Target: Immunity protein 22, from bacteria

Target sequence: MKNKVSIWLANFTTEEKLEEYLEFRYSELEDLPRSNFIDDFEIEYYDEDFQEAYCANNIISLKELLAPLSYSESFIDKIGDTSNSQYNSVIAIYNYKYDDQKQGKDNIQFLGVLDYEY

Starting minibinder sequence: MSKLLKKLLLKKAVRPQVKKLLEEEFGFDFSSDDLVELNIRVEYKDEDGEIRTISNTFLVPPDIDEEIVEEIEKVVRKTVEEFLSQ

Co-folded model of the target and the binder:
């Protein structure tokens, strides 16, 4: 889905734990790779090349957390001035519209789908 | 700076340079609905001397030929090296 980005907010104590959460596992029994992230949100498939994710050193504002993301200048103003007291990490999947009703878990929540521009 | 954040900021730095190259030097039109995916993988040497790879998928006009891909790779490598030298 061109021009869509799906965003999750998360809390991970280290970036290594974020990397493990997103790591693809391959099985001869399944055609598509899985990950803990994919399992938690019941995702069928997304292009790993369109994934962006990182951990900040501490809790920062939502706009600061999203600012390093590709094309963020085109969507950052669509984010309200919501305070962020919980999340230090972001996962963004570009050209993908998540429309499953899974809200998340204690440490990760689906934020929403935004439009971005080149 | 964390590894993941550095990688993301590098990707953010290279995207406008690739678009600029294609538009300004080669005359490509990015306003079309028929953009295609182009994966570019470039090796670079980080601050510690270790060989790293940046991989980026760009939405670009169709018909980018191999000579233009080589120019994209040069721009990506130059941009990464400049970013790391700061």
């Amino acid at each position: 889905m061109k021009n869509k980005v799906s965003i999750w907010l998360a809390n991970f104590t280290t970036e290594e734990k974020l990397e493990e959460y997103l790591e693809f596992r391959y099985s001869e029994l399944e055609d598509l790779p899985r990950s803990n992230f994919i399992d938690d949100f019941e995702i069928e498939y997304y292009d790993e090349d369109f994934q962006e994710a990182y951990c900040a050193n501490n809790i920062i504002s939502l706009k600061e957390l999203l600012a390093p993301l590709s094309y963020s200048e085109s969507f950052i103003d669509k984010i309200g001035d919501t305070s962020n007291s919980q999340y230090n990490s972001v996962i963004a999947i570009y050209n993908y519209k998540y429309d499953d009703q899974k809200q998340g878990k204690d440490n990760i929540q689906f934020l929403g789908v935004l439009d971005y521009e080149y | 700076m964390s590894k993941l954040l550095k990688k993301l900021l590098l990707k953010k730095a290279v995207r406008p340079q690739v678009k600029k190259l294609l538009e300004e030097e080669f005359g490509f039109d990015f306003s079309s609905d028929d953009l295609v995916e182009l994966n570019i993988r470039v090796e670079y040497k980080d601050e510690d001397g270790e060989i790293r790879t940046i991989s980026n998928t760009f939405l670009v006009p169709p018909d980018i030929d191999e000579e233009i891909v080589e120019e994209i790779e040069k721009v990506v490598r130059k941009t990464v090296e400049e970013f790391l030298s700061q």

All structures and binding effects described here are inferred by computation, and none has been measured.

## Round 1: Leu8

Is binding preserved, improved, or reduced with glutamate in place of the binder's Leu8?

Result: Preserved, in the prediction. On the first helix, Leu8 lies against the target's Glu52, Tyr54, Pro68 and Leu69. Glutamate keeps the first two contacts and hydrogen-bonds to the target's Ala53 backbone, but brings its negative charge close to Glu52. Gains and costs may cancel. The starting sequence remains the working design.

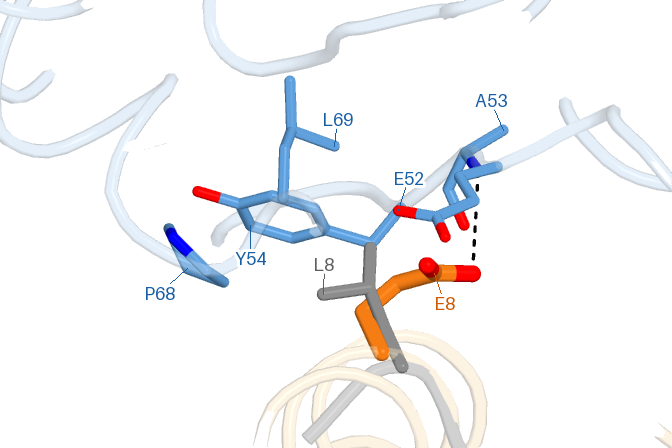
Glutamate (orange) in place of binder Leu8 (gray), with target Glu52, Ala53, Tyr54, Pro68 and Leu69 (blue). In every panel, a dashed line is a polar contact in that particular model; the description keeps to bonds found in a majority of the models.

## Round 2: Asn39

What's the binding verdict on isoleucine in place of the binder's Asn39?

Result: Favorable, with much stronger predicted binding. This first-strand position trades a hydrogen bond to the target's Asp49 for packing against neighboring Phe50. Covering an aromatic ring plausibly pays more than a polar bond for which water competes. Elsewhere, binder Lys11 gains a salt bridge to target Glu52, and binder Glu37 a hydrogen bond to target Tyr118. Ile39 joins the working design.

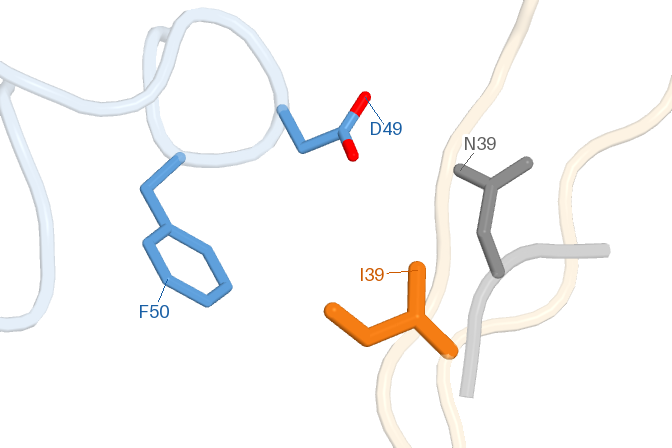
Isoleucine in place of binder Asn39, with target Asp49 and Phe50.

## Round 3: Leu5

Does lysine in place of the binder's Leu5 improve binding?

Result: No, it is a large predicted regression. Leu5, early in the first helix, rests on the target's Tyr54 and Pro68, whereas lysine only grazes Tyr54 and Glu15. Binder Leu4 also loses its contact with Tyr54. A charged side chain seems a poor match for these largely nonpolar rings, and Leu5 stays.

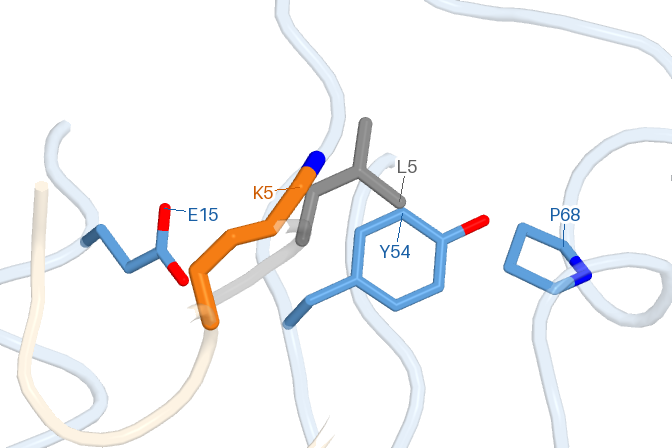
Lysine in place of binder Leu5, with target Glu15, Tyr54 and Pro68.

## Round 4: Leu4 and Glu23

Do glutamine in place of Leu4 and lysine in place of Glu23, both on the binder's first helix, do anything to binding?

Result: Not really; the pair is computed to be neutral. Leu4 touches the target's Glu15, Leu18, Glu19, Ala53 and Tyr54. Glutamine gives up Leu18 and Ala53 but hydrogen-bonds to the target backbone at Glu15 and Cys55, which may compensate. Position 23 has no lasting target contact either way. Neither mutation is kept.

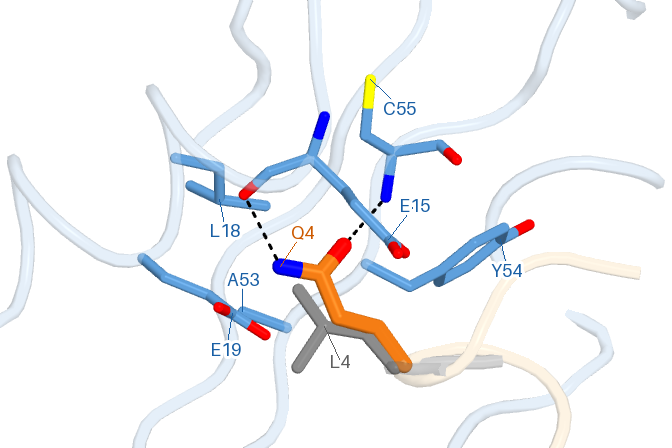
Glutamine in place of binder Leu4, with target Glu15, Leu18, Glu19, Ala53, Tyr54 and Cys55.

## Round 5: Lys3 and Thr57

What's the binding outcome of tyrosine in place of the binder's Lys3, together with isoleucine in place of its Thr57?

Result: A large predicted reduction. On the first helix, Lys3 makes a backbone hydrogen bond to the target's Glu15, while tyrosine merely brushes Glu15 and Glu19. On the second strand, position 57 leaves the target's Tyr118 for Phe50 and a backbone hydrogen bond to Tyr71. The loss cannot be assigned to either mutation alone, and both are dropped.

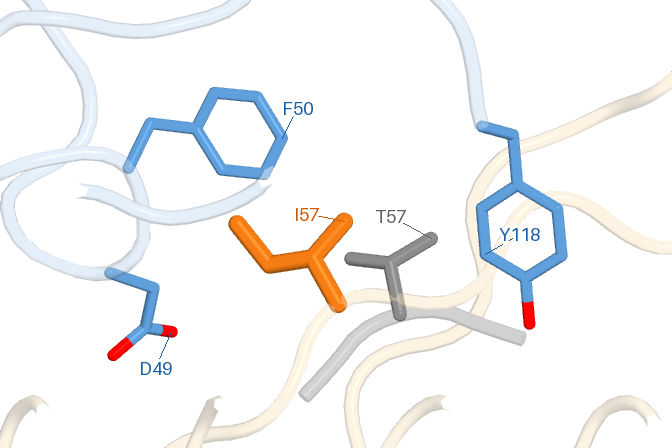
Isoleucine in place of binder Thr57, with target Asp49, Phe50 and Tyr118.

## Round 6: Arg52

Is binding preserved, improved, or reduced with leucine in place of the binder's Arg52?

Result: Sharply reduced, in the model. This second-strand arginine forms a salt bridge with the target's Glu19, and leucine finds no steady partner. Binder Glu37 and Thr57 also lose target Tyr118, while binder Lys3 picks up a bridge to Glu19. With several contacts shifting, the cause is unclear and need not be the lost bridge. Arg52 stays.

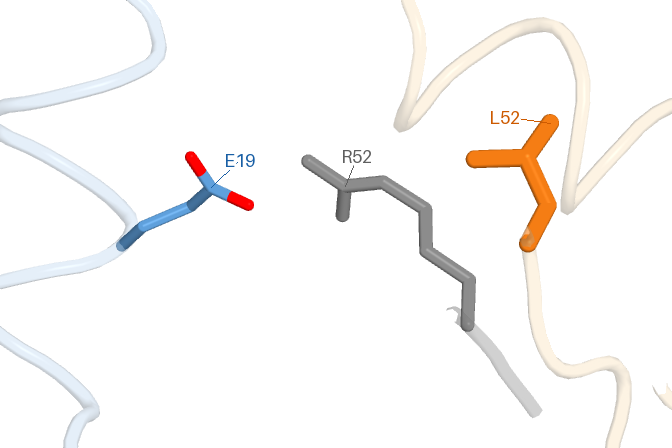
Leucine in place of binder Arg52, with target Glu19.

## Round 7: Ile39

What's the binding verdict on phenylalanine in place of the binder's Ile39?

Result: Indifferent, with no real change predicted. Phenylalanine keeps the contact with the target's Phe50 and also leans on Asp49. Either hydrophobic side chain appears to serve here, with no evident reward for extra bulk. The working design keeps Ile39.

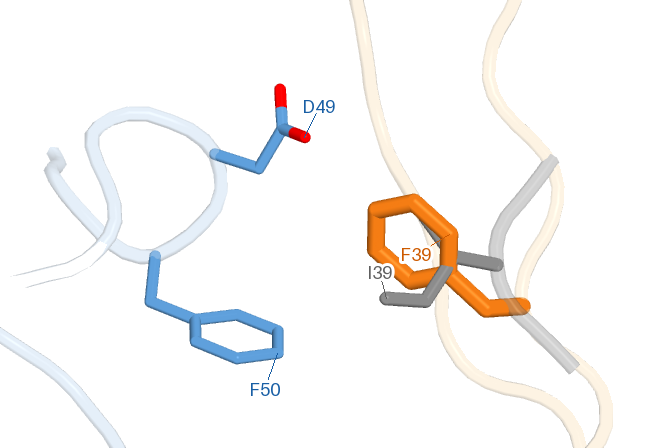
Phenylalanine in place of binder Ile39, with target Asp49 and Phe50.

## Round 8: Arg41

Does glutamate in place of the binder's Arg41 improve binding?

Result: No, computed binding falls steeply. From the first strand, Arg41 lies against the target's Asp49 and forms a salt bridge with it. Glutamate makes no stable target contact, probably because the charge reversal turns attraction into repulsion. The bridge from binder Lys11 to target Glu52 also disappears. Arg41 is retained.

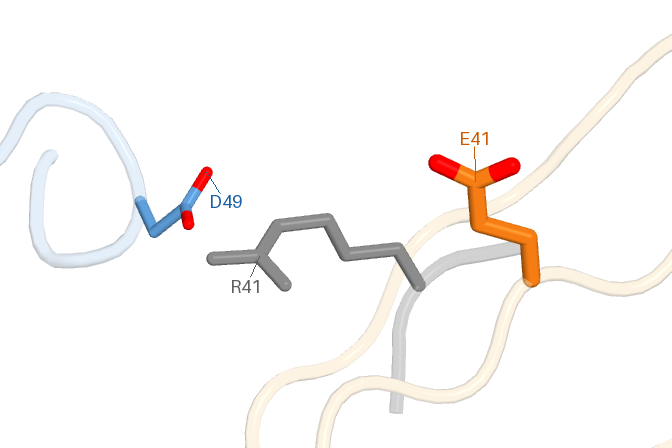
Glutamate in place of binder Arg41, with target Asp49.

## Round 9: Leu9 and Phe28

Do tyrosine in place of the binder's Leu9 and valine in place of its Phe28 do anything to binding?

Result: Yes, they are predicted to strengthen it. Leu9, on the first helix, has no steady target contact, and tyrosine only skims the target's Pro68. Loop position 28 holds no target contact before or after. Binder Leu4 gains a backbone hydrogen bond to target Glu15, but the contacts do not clearly explain the improvement, and neither mutation can be credited alone. Both enter the working design.

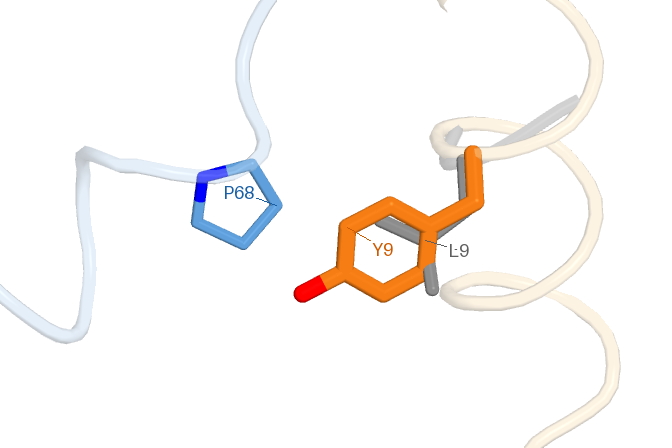
Tyrosine in place of binder Leu9, with target Pro68.

## Round 10: Arg15 and Glu37

What's the binding outcome of glutamine in place of the binder's Arg15, together with serine in place of its Glu37?

Result: A predicted reduction. On the first helix, Arg15 hydrogen-bonds to the target's Ser70 and Tyr71; glutamine still touches Tyr71 but bonds only to Ser70. On the first strand, serine loses Glu37's hydrogen bond to target Tyr118 and scarcely reaches Phe50. Shortening either side chain could be responsible, and neither mutation is kept.

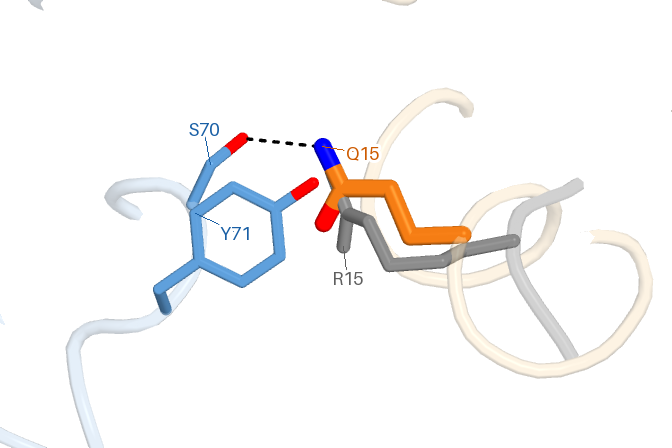
Glutamine in place of binder Arg15, with target Ser70 and Tyr71.

## Round 11: Phe58

Is binding preserved, improved, or reduced with leucine in place of the binder's Phe58?

Result: Greatly reduced, by prediction. Neither side chain at this second-strand position engages the target consistently. Yet binder Arg15, Glu37 and Ile39 lose their contacts with target Ser70, Tyr118 and Phe50, respectively. The effect looks indirect: Phe58 may support the fold that positions those residues. It stays.

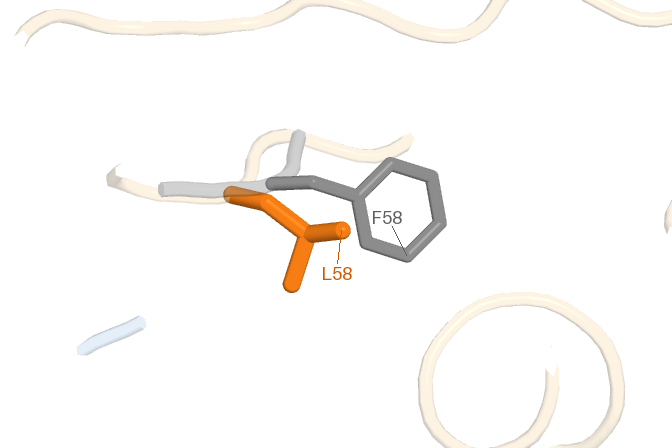
Leucine in place of binder Phe58, with the old binder laid onto the new pose and no target residue near enough to draw.

## Round 12: Arg52

What's the binding verdict on glutamate in place of the binder's Arg52?

Result: Indifferent, with about the same binding expected. The salt bridge to the target's Glu19 disappears and nothing replaces it. That bridge therefore seems dispensable, and its loss alone cannot explain the leucine result in round 6. This position may simply prefer a polar residue. The working design keeps Arg52.

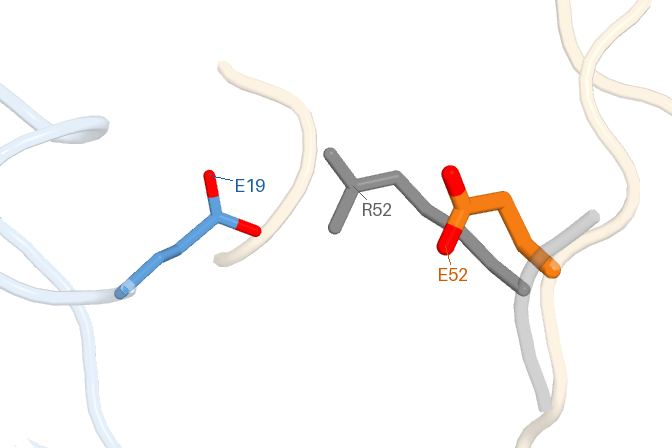
Glutamate in place of binder Arg52, with target Glu19.

## Round 13: Leu5

Does alanine in place of the binder's Leu5 improve binding?

Result: No, the modelled binding is far weaker. Alanine loses leucine's contacts with the target's Tyr54 and Pro68 and hardly meets Glu15. The binder shifts on the target, and its Leu4 also leaves Tyr54. Taken with lysine in round 3, this suggests that position 5 needs both nonpolar character and enough reach. Leu5 remains.

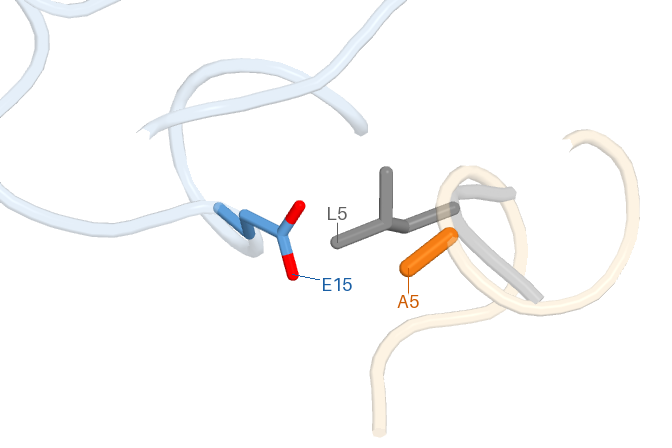
Alanine in place of binder Leu5, with target Glu15 and the old binder laid onto the new pose.

## Round 14: Gln17

Does asparagine in place of the binder's Gln17 do anything to binding?

Result: Not really; it is predicted to be neutral. Neither amide at this first-helix position has a regular partner on the target, so shortening the side chain leaves the contacts as they are. Gln17 stays.

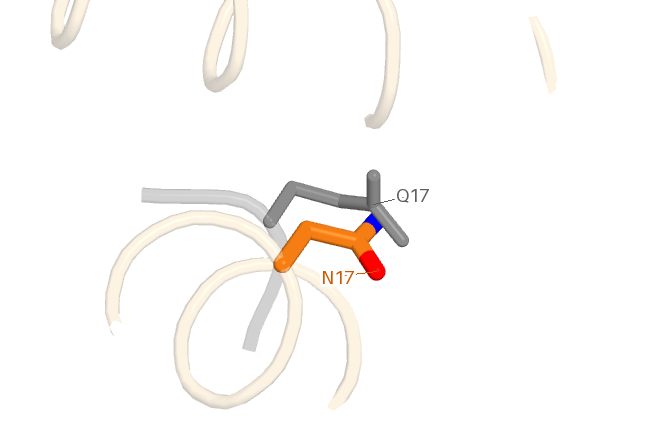
Asparagine in place of binder Gln17, with no target residue near enough to draw.

## Round 15: Glu37

What's the binding outcome of tryptophan in place of the binder's Glu37?

Result: A predicted improvement. Glutamate offers a hydrogen bond to the target's Tyr118, whereas tryptophan nestles against Phe50, Asn95 and Tyr118. Its broad ring probably suits this aromatic patch. Binder Lys19, Phe30 and Leu59 also gain contacts with Tyr118, although binder Ile39 loses Phe50 and binder Thr57 loses Tyr118. Trp37 joins the working design.

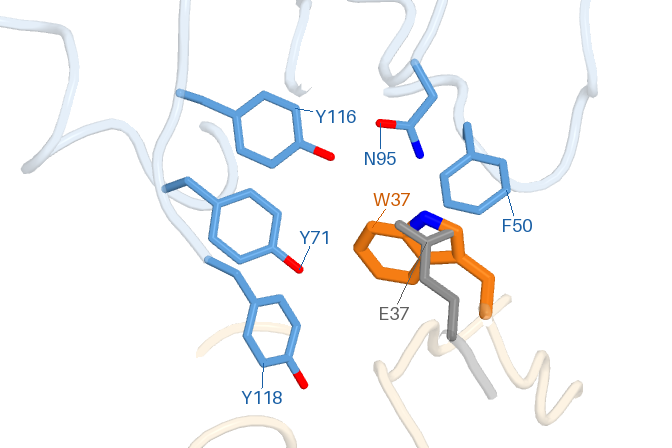
Tryptophan in place of binder Glu37, with target Phe50, Tyr71, Asn95, Tyr116 and Tyr118.

## Round 16: Thr57

Is binding preserved, improved, or reduced with glutamate in place of the binder's Thr57?

Result: Preserved, as computed. Both side chains sit against the target's Phe50, and binder Ile39 regains contact with that ring. Glutamate's carbon stem may stand in for threonine's surface. The mutation is not carried forward.

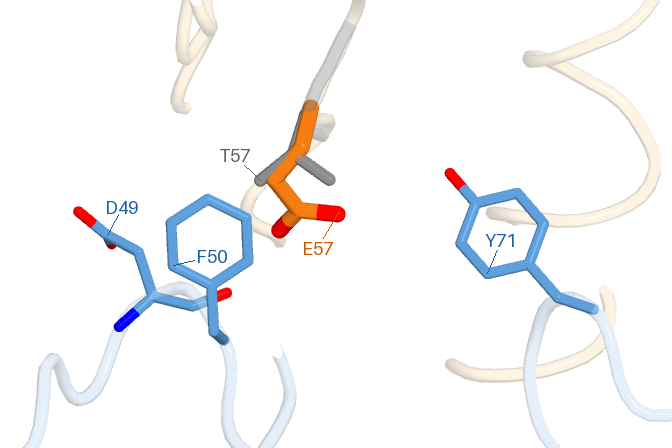
Glutamate in place of binder Thr57, with target Asp49, Phe50 and Tyr71.

## The final design

The best design overall comes from round 15 and is predicted to bind far better than the start, with a confidently modelled interface. It carries tyrosine in place of Leu9, valine in place of Phe28, tryptophan in place of Glu37 and isoleucine in place of Asn39.

Final sequence: MSKLLKKLYLKKAVRPQVKKLLEEEFGVDFSSDDLVWLIIRVEYKDEDGEIRTISNTFLVPPDIDEEIVEEIEKVVRKTVEEFLSQ

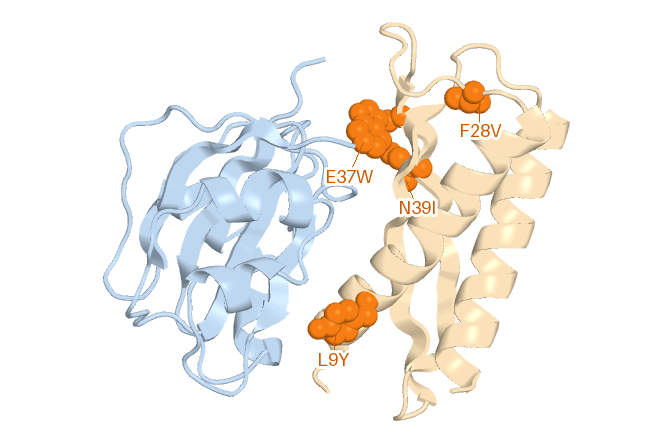
The final complex, with the target pale blue, the binder pale orange and the side chains that differ from the start as orange spheres.

## What this target wants

On the binder's first helix, the predictions favor leucine at position 5, covering the target's Tyr54 and Pro68. Binder Leu4 and Leu8 extend that patch but tolerate the polar replacements tried. Further along, binder Lys11 pairs with target Glu52, and binder Arg15 hydrogen-bonds to target Ser70 and Tyr71.

On the binder's strands, they favor a large aromatic at 37 against the target's Phe50, Asn95 and Tyr118, a hydrophobic residue at 39 beside target Asp49 and Phe50, and a positive charge at 41 facing Asp49. Binder Tyr9 and Val28 are favored as a pair, for unclear reasons.

The predictions argue against a small or charged residue at binder position 5, an acid at 41, and leucine at 52 or 58. They also disfavor Tyr3 combined with Ile57, and Gln15 combined with Ser37. As binder Phe58 suggests, a residue can matter to predicted binding even without steady contact with the target.